# Fitting a helical minibinder to a ubiquitin-conjugating enzyme

The surface covered by this binder consists of the target's N-terminal helix, a neighboring strand and part of its C-terminal tail. The target is the ubiquitin-conjugating enzyme E2 of Encephalitozoon cuniculi, and the binder has 63 residues, arranged as two helices joined by a loop.

Target sequence: MSNLERLLAEQENLVKSRKYKFYAIPLPERPKKNITRWECGIPGPQDDVYEGSYYTLYVDFPDDYPFSPPQVMFKYPVYHPNVYPTNQVCLDIIGDRWKPSLNIMNVLCGIQQLLGSPNTRSPANTDASGCLRRDPAGYLESVRENIKRYHSKPEWRGL

Starting binder sequence: MKTPEEKLKELEDKMFEAIIELYHEVQQKNPDDPEAQLAFIKAARELVSAYKELEKIVKELEQ

A model of the two together, with the target as the first chain:
Amino acid sequence: MSNLERLLAEQENLVKSRKYKFYAIPLPERPKKNITRWECGIPGPQDDVYEGSYYTLYVDFPDDYPFSPPQVMFKYPVYHPNVYPTNQVCLDIIGDRWKPSLNIMNVLCGIQQLLGSPNTRSPANTDASGCLRRDPAGYLESVRENIKRYHSKPEWRGL
Amino acid sequence: MKTPEEKLKELEDKMFEAIIELYHEVQQKNPDDPEAQLAFIKAARELVSAYKELEKIVKELEQ
Repeated sequence: MSNLERLLAEQENLVKSRKYKFYAIPLPERPKKNITRWECGIPGPQDDVYEGSYYTLYVDFPDDYPFSPPQVMFKYPVYHPNVYPTNQVCLDIIGDRWKPSLNIMNVLCGIQQLLGSPNTRSPANTDASGCLRRDPAGYLESVRENIKRYHSKPEWRGL
Repeated sequence: MKTPEEKLKELEDKMFEAIIELYHEVQQKNPDDPEAQLAFIKAARELVSAYKELEKIVKELEQ
């Protein structure tokens, strides 16, 4: 029960903050009793390559949330230096830099910013990171193709 | 015969499951209606708050 009160408060904040065009829907079926899963959606950042993009994520809240970070993965493949081939997101605020004062709004905004500002020092996807470094134009074309294939519109209609 | 703590834990589990399932339905059926979503969230938060007061009372009974 300890995380439900916090999650309801964070849902309220998301519903009130409609300008971000985020969505979050709790999923009633869980693989484990102690994991609460939300389906979330975010628009891509305000860069030209991300225009019109919208990304679907799964966010898993541990039973001790907010003392442990949520786990985040994209629902579909994402071509990005900081997204593992398994679709898991590598971001410091959901890892080593997590603090219990952070919330889901911070995480979603951080992922949106990460998409447009990849961190190449510690890549989760070395092929994408290498491409960005050696062939930036080719990197952007691969991002556009990935968006066209998988991230063209939200799956949930409440936008 | 169940103890007060065991009864309270059963209520907690049922309340968690019901809130998540009902909120999922509210979101699905009212995707463009933030007032309905907020009304549910506020009611659910009040229910959780009342449960926490019951939990506090049960802990005091153990002394």

Every structure and effect on binding described here is computed, not measured. Each step makes substitutions in the parent sequence, meaning the best binder so far. Residues belong to the binder unless identified as the target's.

## Along the target's first helix and neighboring strand

How does predicted affinity change with F16Y and I41M? It falls sharply. In the parent sequence, F16 in helix 1 rests against target M1 and L4, while I41 in helix 2 meets target L8, Q11 and E12. The variant cannot be placed reliably on the target, so its contacts cannot tell us whether the added hydroxyl or the flexible methionine is responsible.

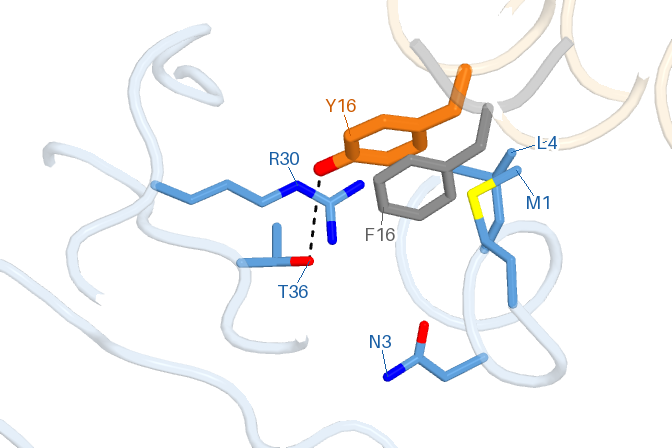
F16Y is shown near target M1, L4 and R30, with the old side chain in gray, the new one in orange and target residues in blue. Only one of the repeated predictions is pictured each time, with dashes for its possible hydrogen bonds; the description keeps to bonds found in a majority of the models.

What does Y23L do to predicted affinity? It raises it greatly, and the variant becomes the parent sequence. Y23 in helix 1 lies against target Q11 and P26 and hydrogen-bonds to that glutamine. Leucine keeps the packing without the bond. Meanwhile, I19 reaches target L8, and Q27 gains hydrogen bonds to target Q11 and, through its backbone, target W156. The smaller side chain may let the helix settle closer.

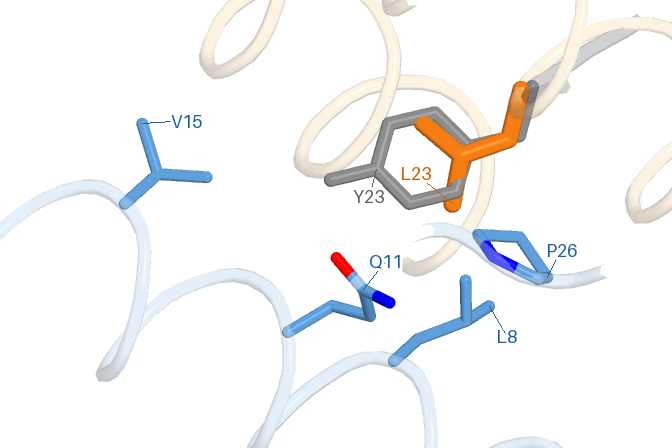
Y23L is shown among target L8, Q11, V15 and P26.

Is the L23H and H24I variant affinity-enhancing, affinity-reducing or neutral? It is predicted to be strongly affinity-reducing. H23 hydrogen-bonds to target Q11, as tyrosine does, and I19 loses target L8. Next door, I24 touches target P26, L27 and P28, but its side chain cannot replace the hydrogen bond from H24 to the backbone of target P26. Either change in polarity could be costly.

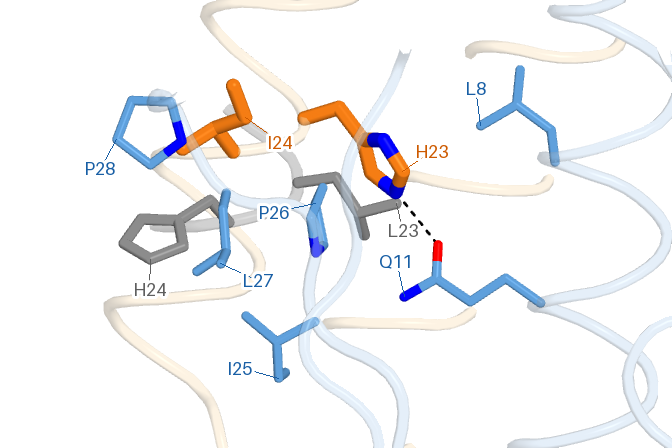
L23H and H24I appear with target L8, Q11 and I25 through P28.

How does a variant with M15F and K52Y fare against the parent sequence? It fares much worse in the prediction. M15 in helix 1 touches target M1, whereas phenylalanine finds no lasting partner. In helix 2, K52 forms a salt bridge with target E5, but tyrosine only grazes target M1 and S2. Losing that charge pair plausibly contributes.

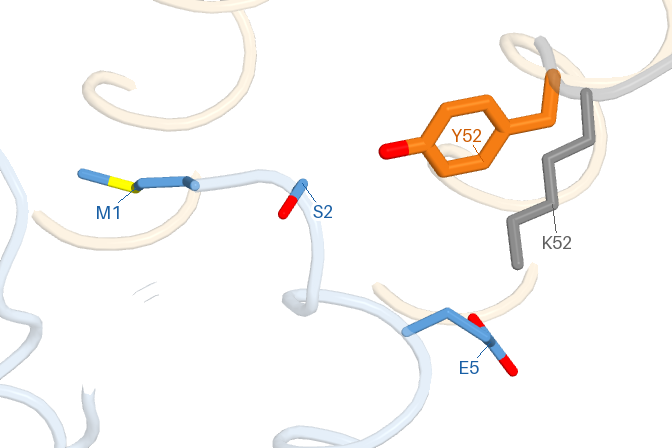
K52Y is drawn beside target M1, S2 and E5.

Is L23V with V48K an upgrade? No, it is a large predicted downgrade. The shorter V23 keeps target P26 but no longer reaches target Q11. In helix 2, V48 sits against target L4 and E5, while lysine retains only the leucine and forms no salt bridge. Reduced reach and a charge beside a hydrophobic patch are both possible causes.

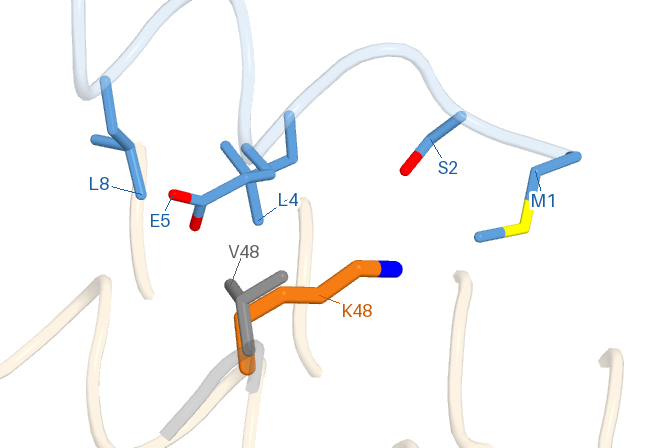
V48K appears with target L4, E5 and L8.

## The target's N-terminus and the face of binder helix 2

What change in predicted affinity follows E12L? It drops steeply. E12 in helix 1 lies against target M1 and hydrogen-bonds to its backbone. Leucine cannot make that bond and has no consistent contact here. Farther along, F16, I19 and I20 lose target R30, L8 and P26, respectively, suggesting that glutamate helps position the helix in this parent sequence.

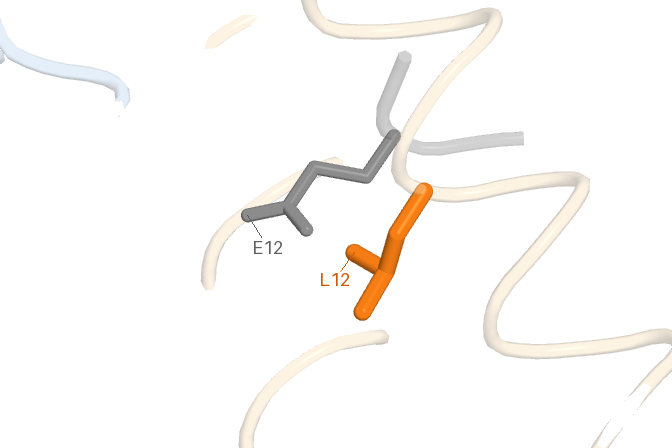
E12L is shown with the old binder laid onto the new pose and no target residue close enough to draw.

What does A44W do to affinity for the target? It is predicted to lower it greatly. A44 in helix 2 puts its methyl group against target L8, and with tryptophan there is no trustworthy bound arrangement. The bulky ring probably does not fit the available space.

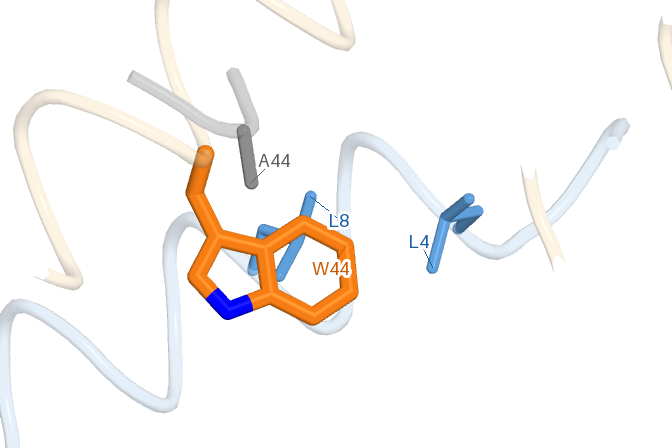
The A44W variant is laid onto the earlier design's pose, beside target L4 and L8.

Do E12K and H24I together enhance affinity, reduce it or have no effect? They are expected to reduce it substantially. K12 gives up the glutamate's hold on target M1. I24 keeps target P28 but loses target I25 and the hydrogen bond to the backbone of target P26. Both variants containing H24I do poorly, although neither tests it alone.

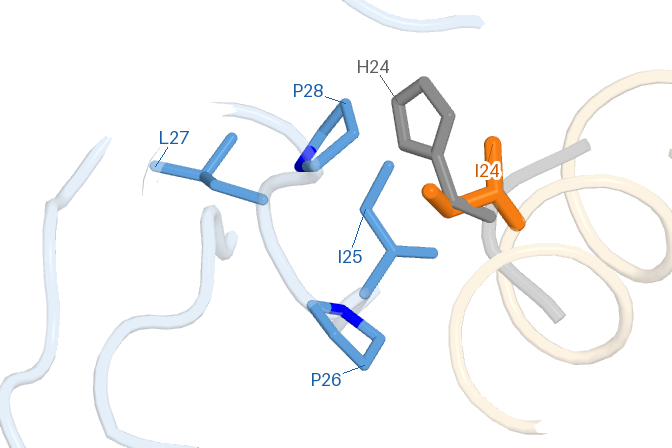
H24I is shown alongside target I25, P26, L27 and P28.

How does the E12D and I41F variant compare with the parent sequence? Its modelled binding is far worse. Aspartate preserves the glutamate's packing and hydrogen bond with target M1. F41 keeps the isoleucine's partners, target Q11 and E12, and adds target V15. However, Q37 loses target W156 and K42 loses target E12, so the larger ring may disturb how helix 2 sits.

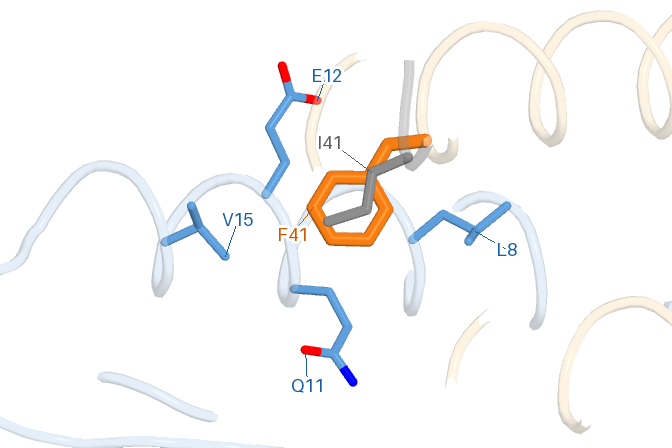
I41F appears among target L8, Q11, E12 and V15.

Is Y51L an upgrade? No, it is a predicted downgrade. Y51 in helix 2 leans on target M1, while leucine makes no persistent contact, and I19 also loses target L8. The aromatic ring may supply reach that leucine lacks.

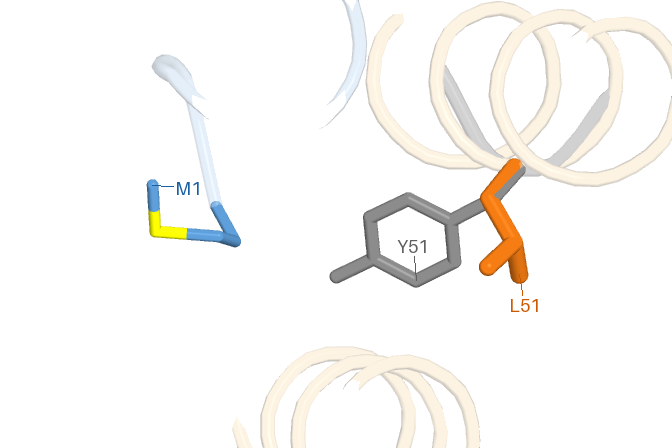
Y51L is drawn with target M1.

## Between the target's helix and strands

How does predicted affinity respond to F16K and I20F? It rises, and both substitutions join Y23L in the parent sequence. F16 touches target L4 and R30. Lysine keeps target L4 while adding hydrogen bonds to target N3 and T36 and a salt bridge with target D63. One turn along helix 1, I20 meets only target P26, whereas phenylalanine also reaches target L4, L7, L8 and T36.

The ring appears to fill a largely hydrophobic hollow while lysine pairs with its polar rim, though their contributions cannot be separated. E12 also moves from target M1 to target S2.

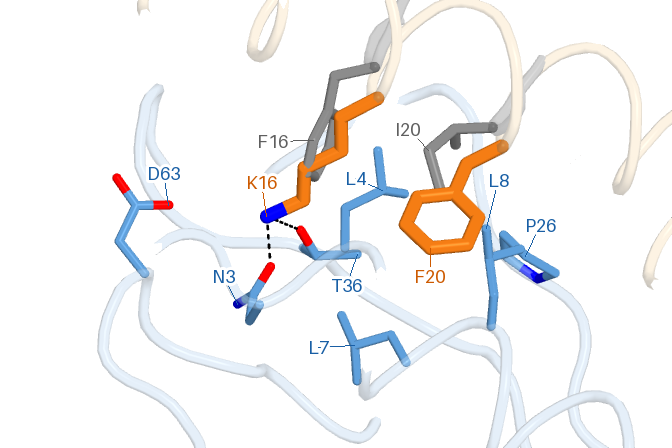
F16K and I20F are shown with target N3, L4, L7, L8, P26, T36 and D63.

## Around the binder's loop

What do P34E and S49K do to predicted affinity? They leave it about unchanged and are not kept. At the start of helix 2, P34 touches target R18. Glutamate keeps that contact and adds target V15, and Q37 gains a hydrogen bond to target R18. Neither serine nor lysine at position 49 steadily engages the target. The contacts do not explain why these additions bring no benefit.

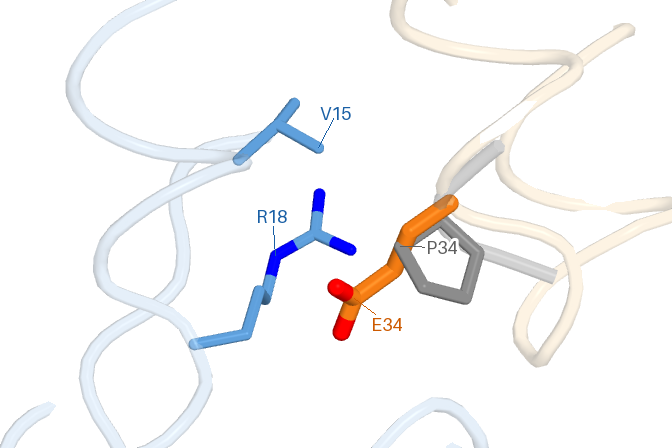
P34E appears beside target V15 and R18.

Does Q37Y with K42L count as affinity-enhancing, affinity-reducing or neutral? It is strongly affinity-reducing in the prediction. In helix 2, Y37 keeps the glutamine's contact with target W156 and adds target I25, while L42 only brushes target E12, where lysine packs. The binder shifts, losing the hydrogen bonds from E12 to target S2 and from K16 to target N3. That displacement may outweigh any local gain.

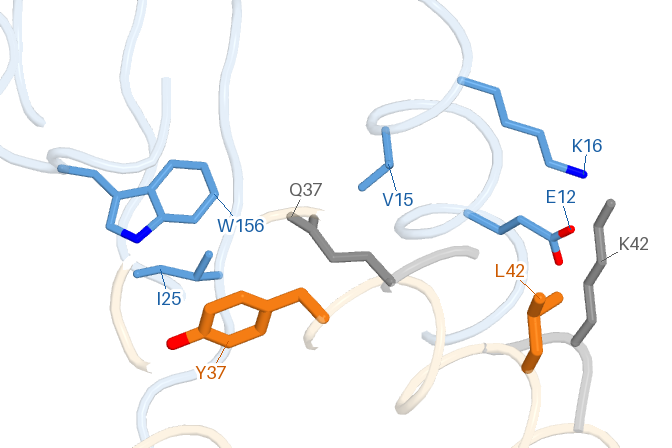
Q37Y and K42L are drawn with target E12, V15, K16, I25 and W156.

How does K42R fare compared with the parent sequence? It is predicted to fare about equally, so lysine stays. Arginine keeps the packing against target E12 and adds a salt bridge to it but, like lysine, sits near the positive target K16. These mixed charges may limit what a salt bridge is worth here.

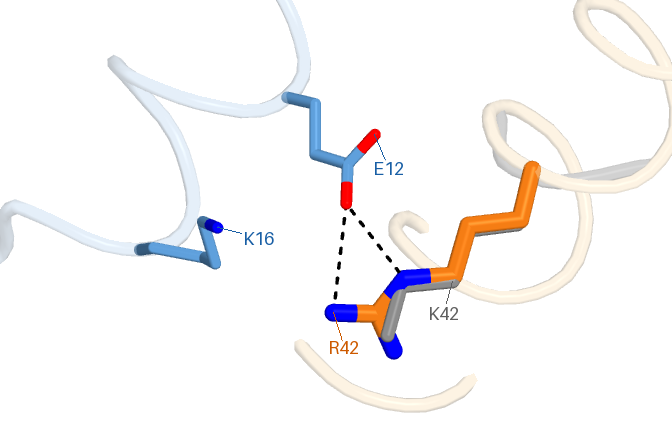
K42R is shown near target E12 and K16.

Is Q28P an upgrade? No, it is a large computed downgrade. Q28, late in helix 1, only skims target I25, W156 and R157, and proline has no stable contact. The binder nevertheless shifts, and the hydrogen bonds to target S2 and N3 disappear. Proline lacks the backbone NH used in helical hydrogen bonding, so a distorted helix is a likely cause.

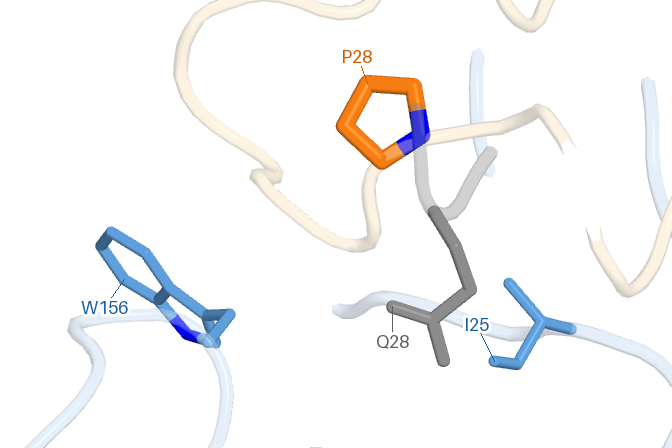
Q28P appears with target I25 and W156.

## Along the face of binder helix 1

What happens to predicted affinity with I19K and A44V? It falls sharply. I19 and A44 approach target L8 from different helices, and the variant has no dependable placement on the target. Burying a charge or crowding the site with a branched side chain could each account for this.

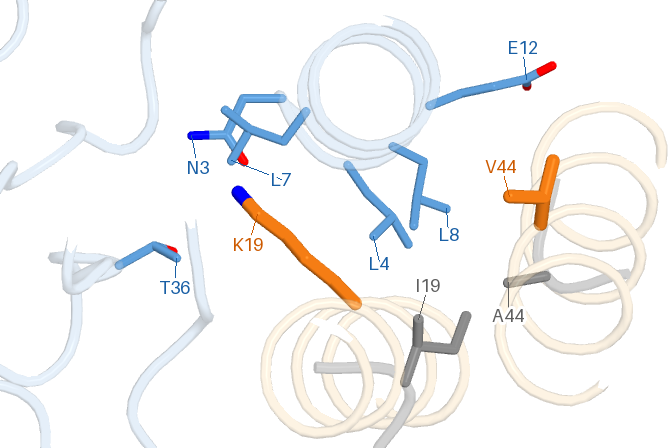
The I19K and A44V variant is laid onto the earlier design's pose, near target L4, L7, L8 and E12.

What do E12L and Q27L do to predicted affinity? They raise it, and both enter the parent sequence. Position 12 trades its packing and hydrogen bond with target S2 for nonpolar contact with target M1. L27 gives up the glutamine's hydrogen bond to target Q11 and nestles against target I25 and W156, keeping its backbone bond to that tryptophan.

On the earlier parent sequence, E12L alone carries a large predicted cost. L27 may compensate for it, or F16K and I20F may have changed what position 12 needs.

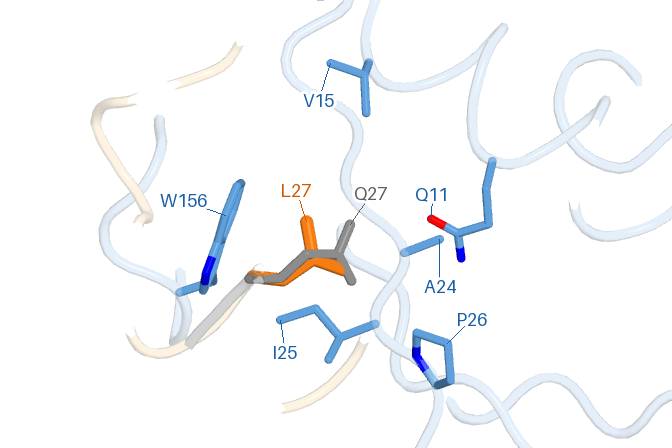
Q27L is shown among target Q11, I25, P26 and W156.

Is the F20Y and D32A variant affinity-enhancing, affinity-reducing or neutral? It is predicted to be affinity-reducing and is not kept. Y20 retains the phenylalanine's contacts with target L4, P26 and T36 but loses target L7, and K16 loses its bond to target N3. In the loop, A32 drops the aspartate's faint contact with target R157 and G158. The tyrosine hydroxyl may suit the hydrophobic hollow poorly, though D32A could also contribute.

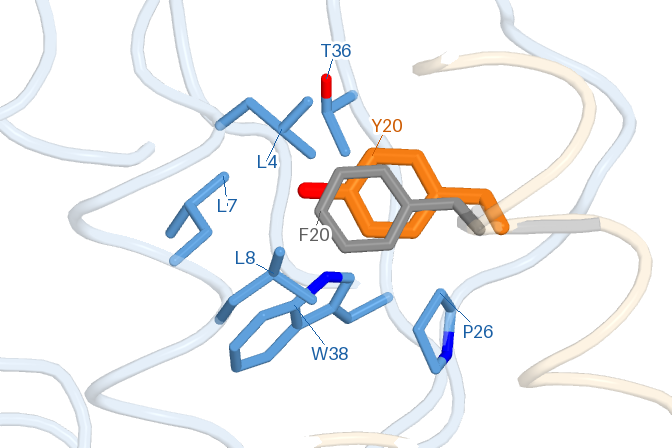
F20Y appears with target L4, L7, L8, P26, T36 and W38.

## The whole interface

The best design overall carries E12L, F16K, I20F, Y23L and Q27L. It is predicted to bind far better than the starting design, and its interface is modelled with confidence.

Final binder sequence: MKTPEEKLKELLDKMKEAIFELLHEVLQKNPDDPEAQLAFIKAARELVSAYKELEKIVKELEQ

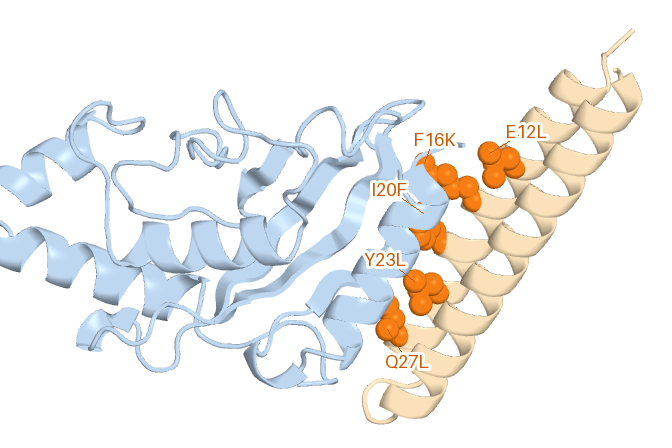
The final complex is shown with the target in pale blue, the binder in pale orange and side chains that differ from the start as orange spheres.

The predictions favor a closely fitted hydrophobic face on helix 1. The clearest evidence is for leucine at 23, against target Q11 and P26. Phenylalanine at 20, between target L4, L7 and P26, and leucine at 27, against target I25 and W156, are each supported as part of a pair. Leucine at 12 is favored only in combination with other substitutions. I19, the small A44 and V48 cover target L8 and L4, while I41 lies over target Q11 and E12, and Y51 reaches target M1.

Around this core, the favored design matches polar groups: K16 with target N3, T36 and D63, H24 with the backbone of target P26, R45 with target E12, and K52 with target E5.

The predictions disfavor tryptophan at 44, proline at 28 and leucine at 51. Paired substitutions also suggest avoiding charge at 19 or 48, a hydroxyl on the ring at 20, histidine or valine at 23, extra bulk at 37 or 41, and loss of the polar side chains at 24 or 52. An added contact is most promising when the rest of the binder stays seated.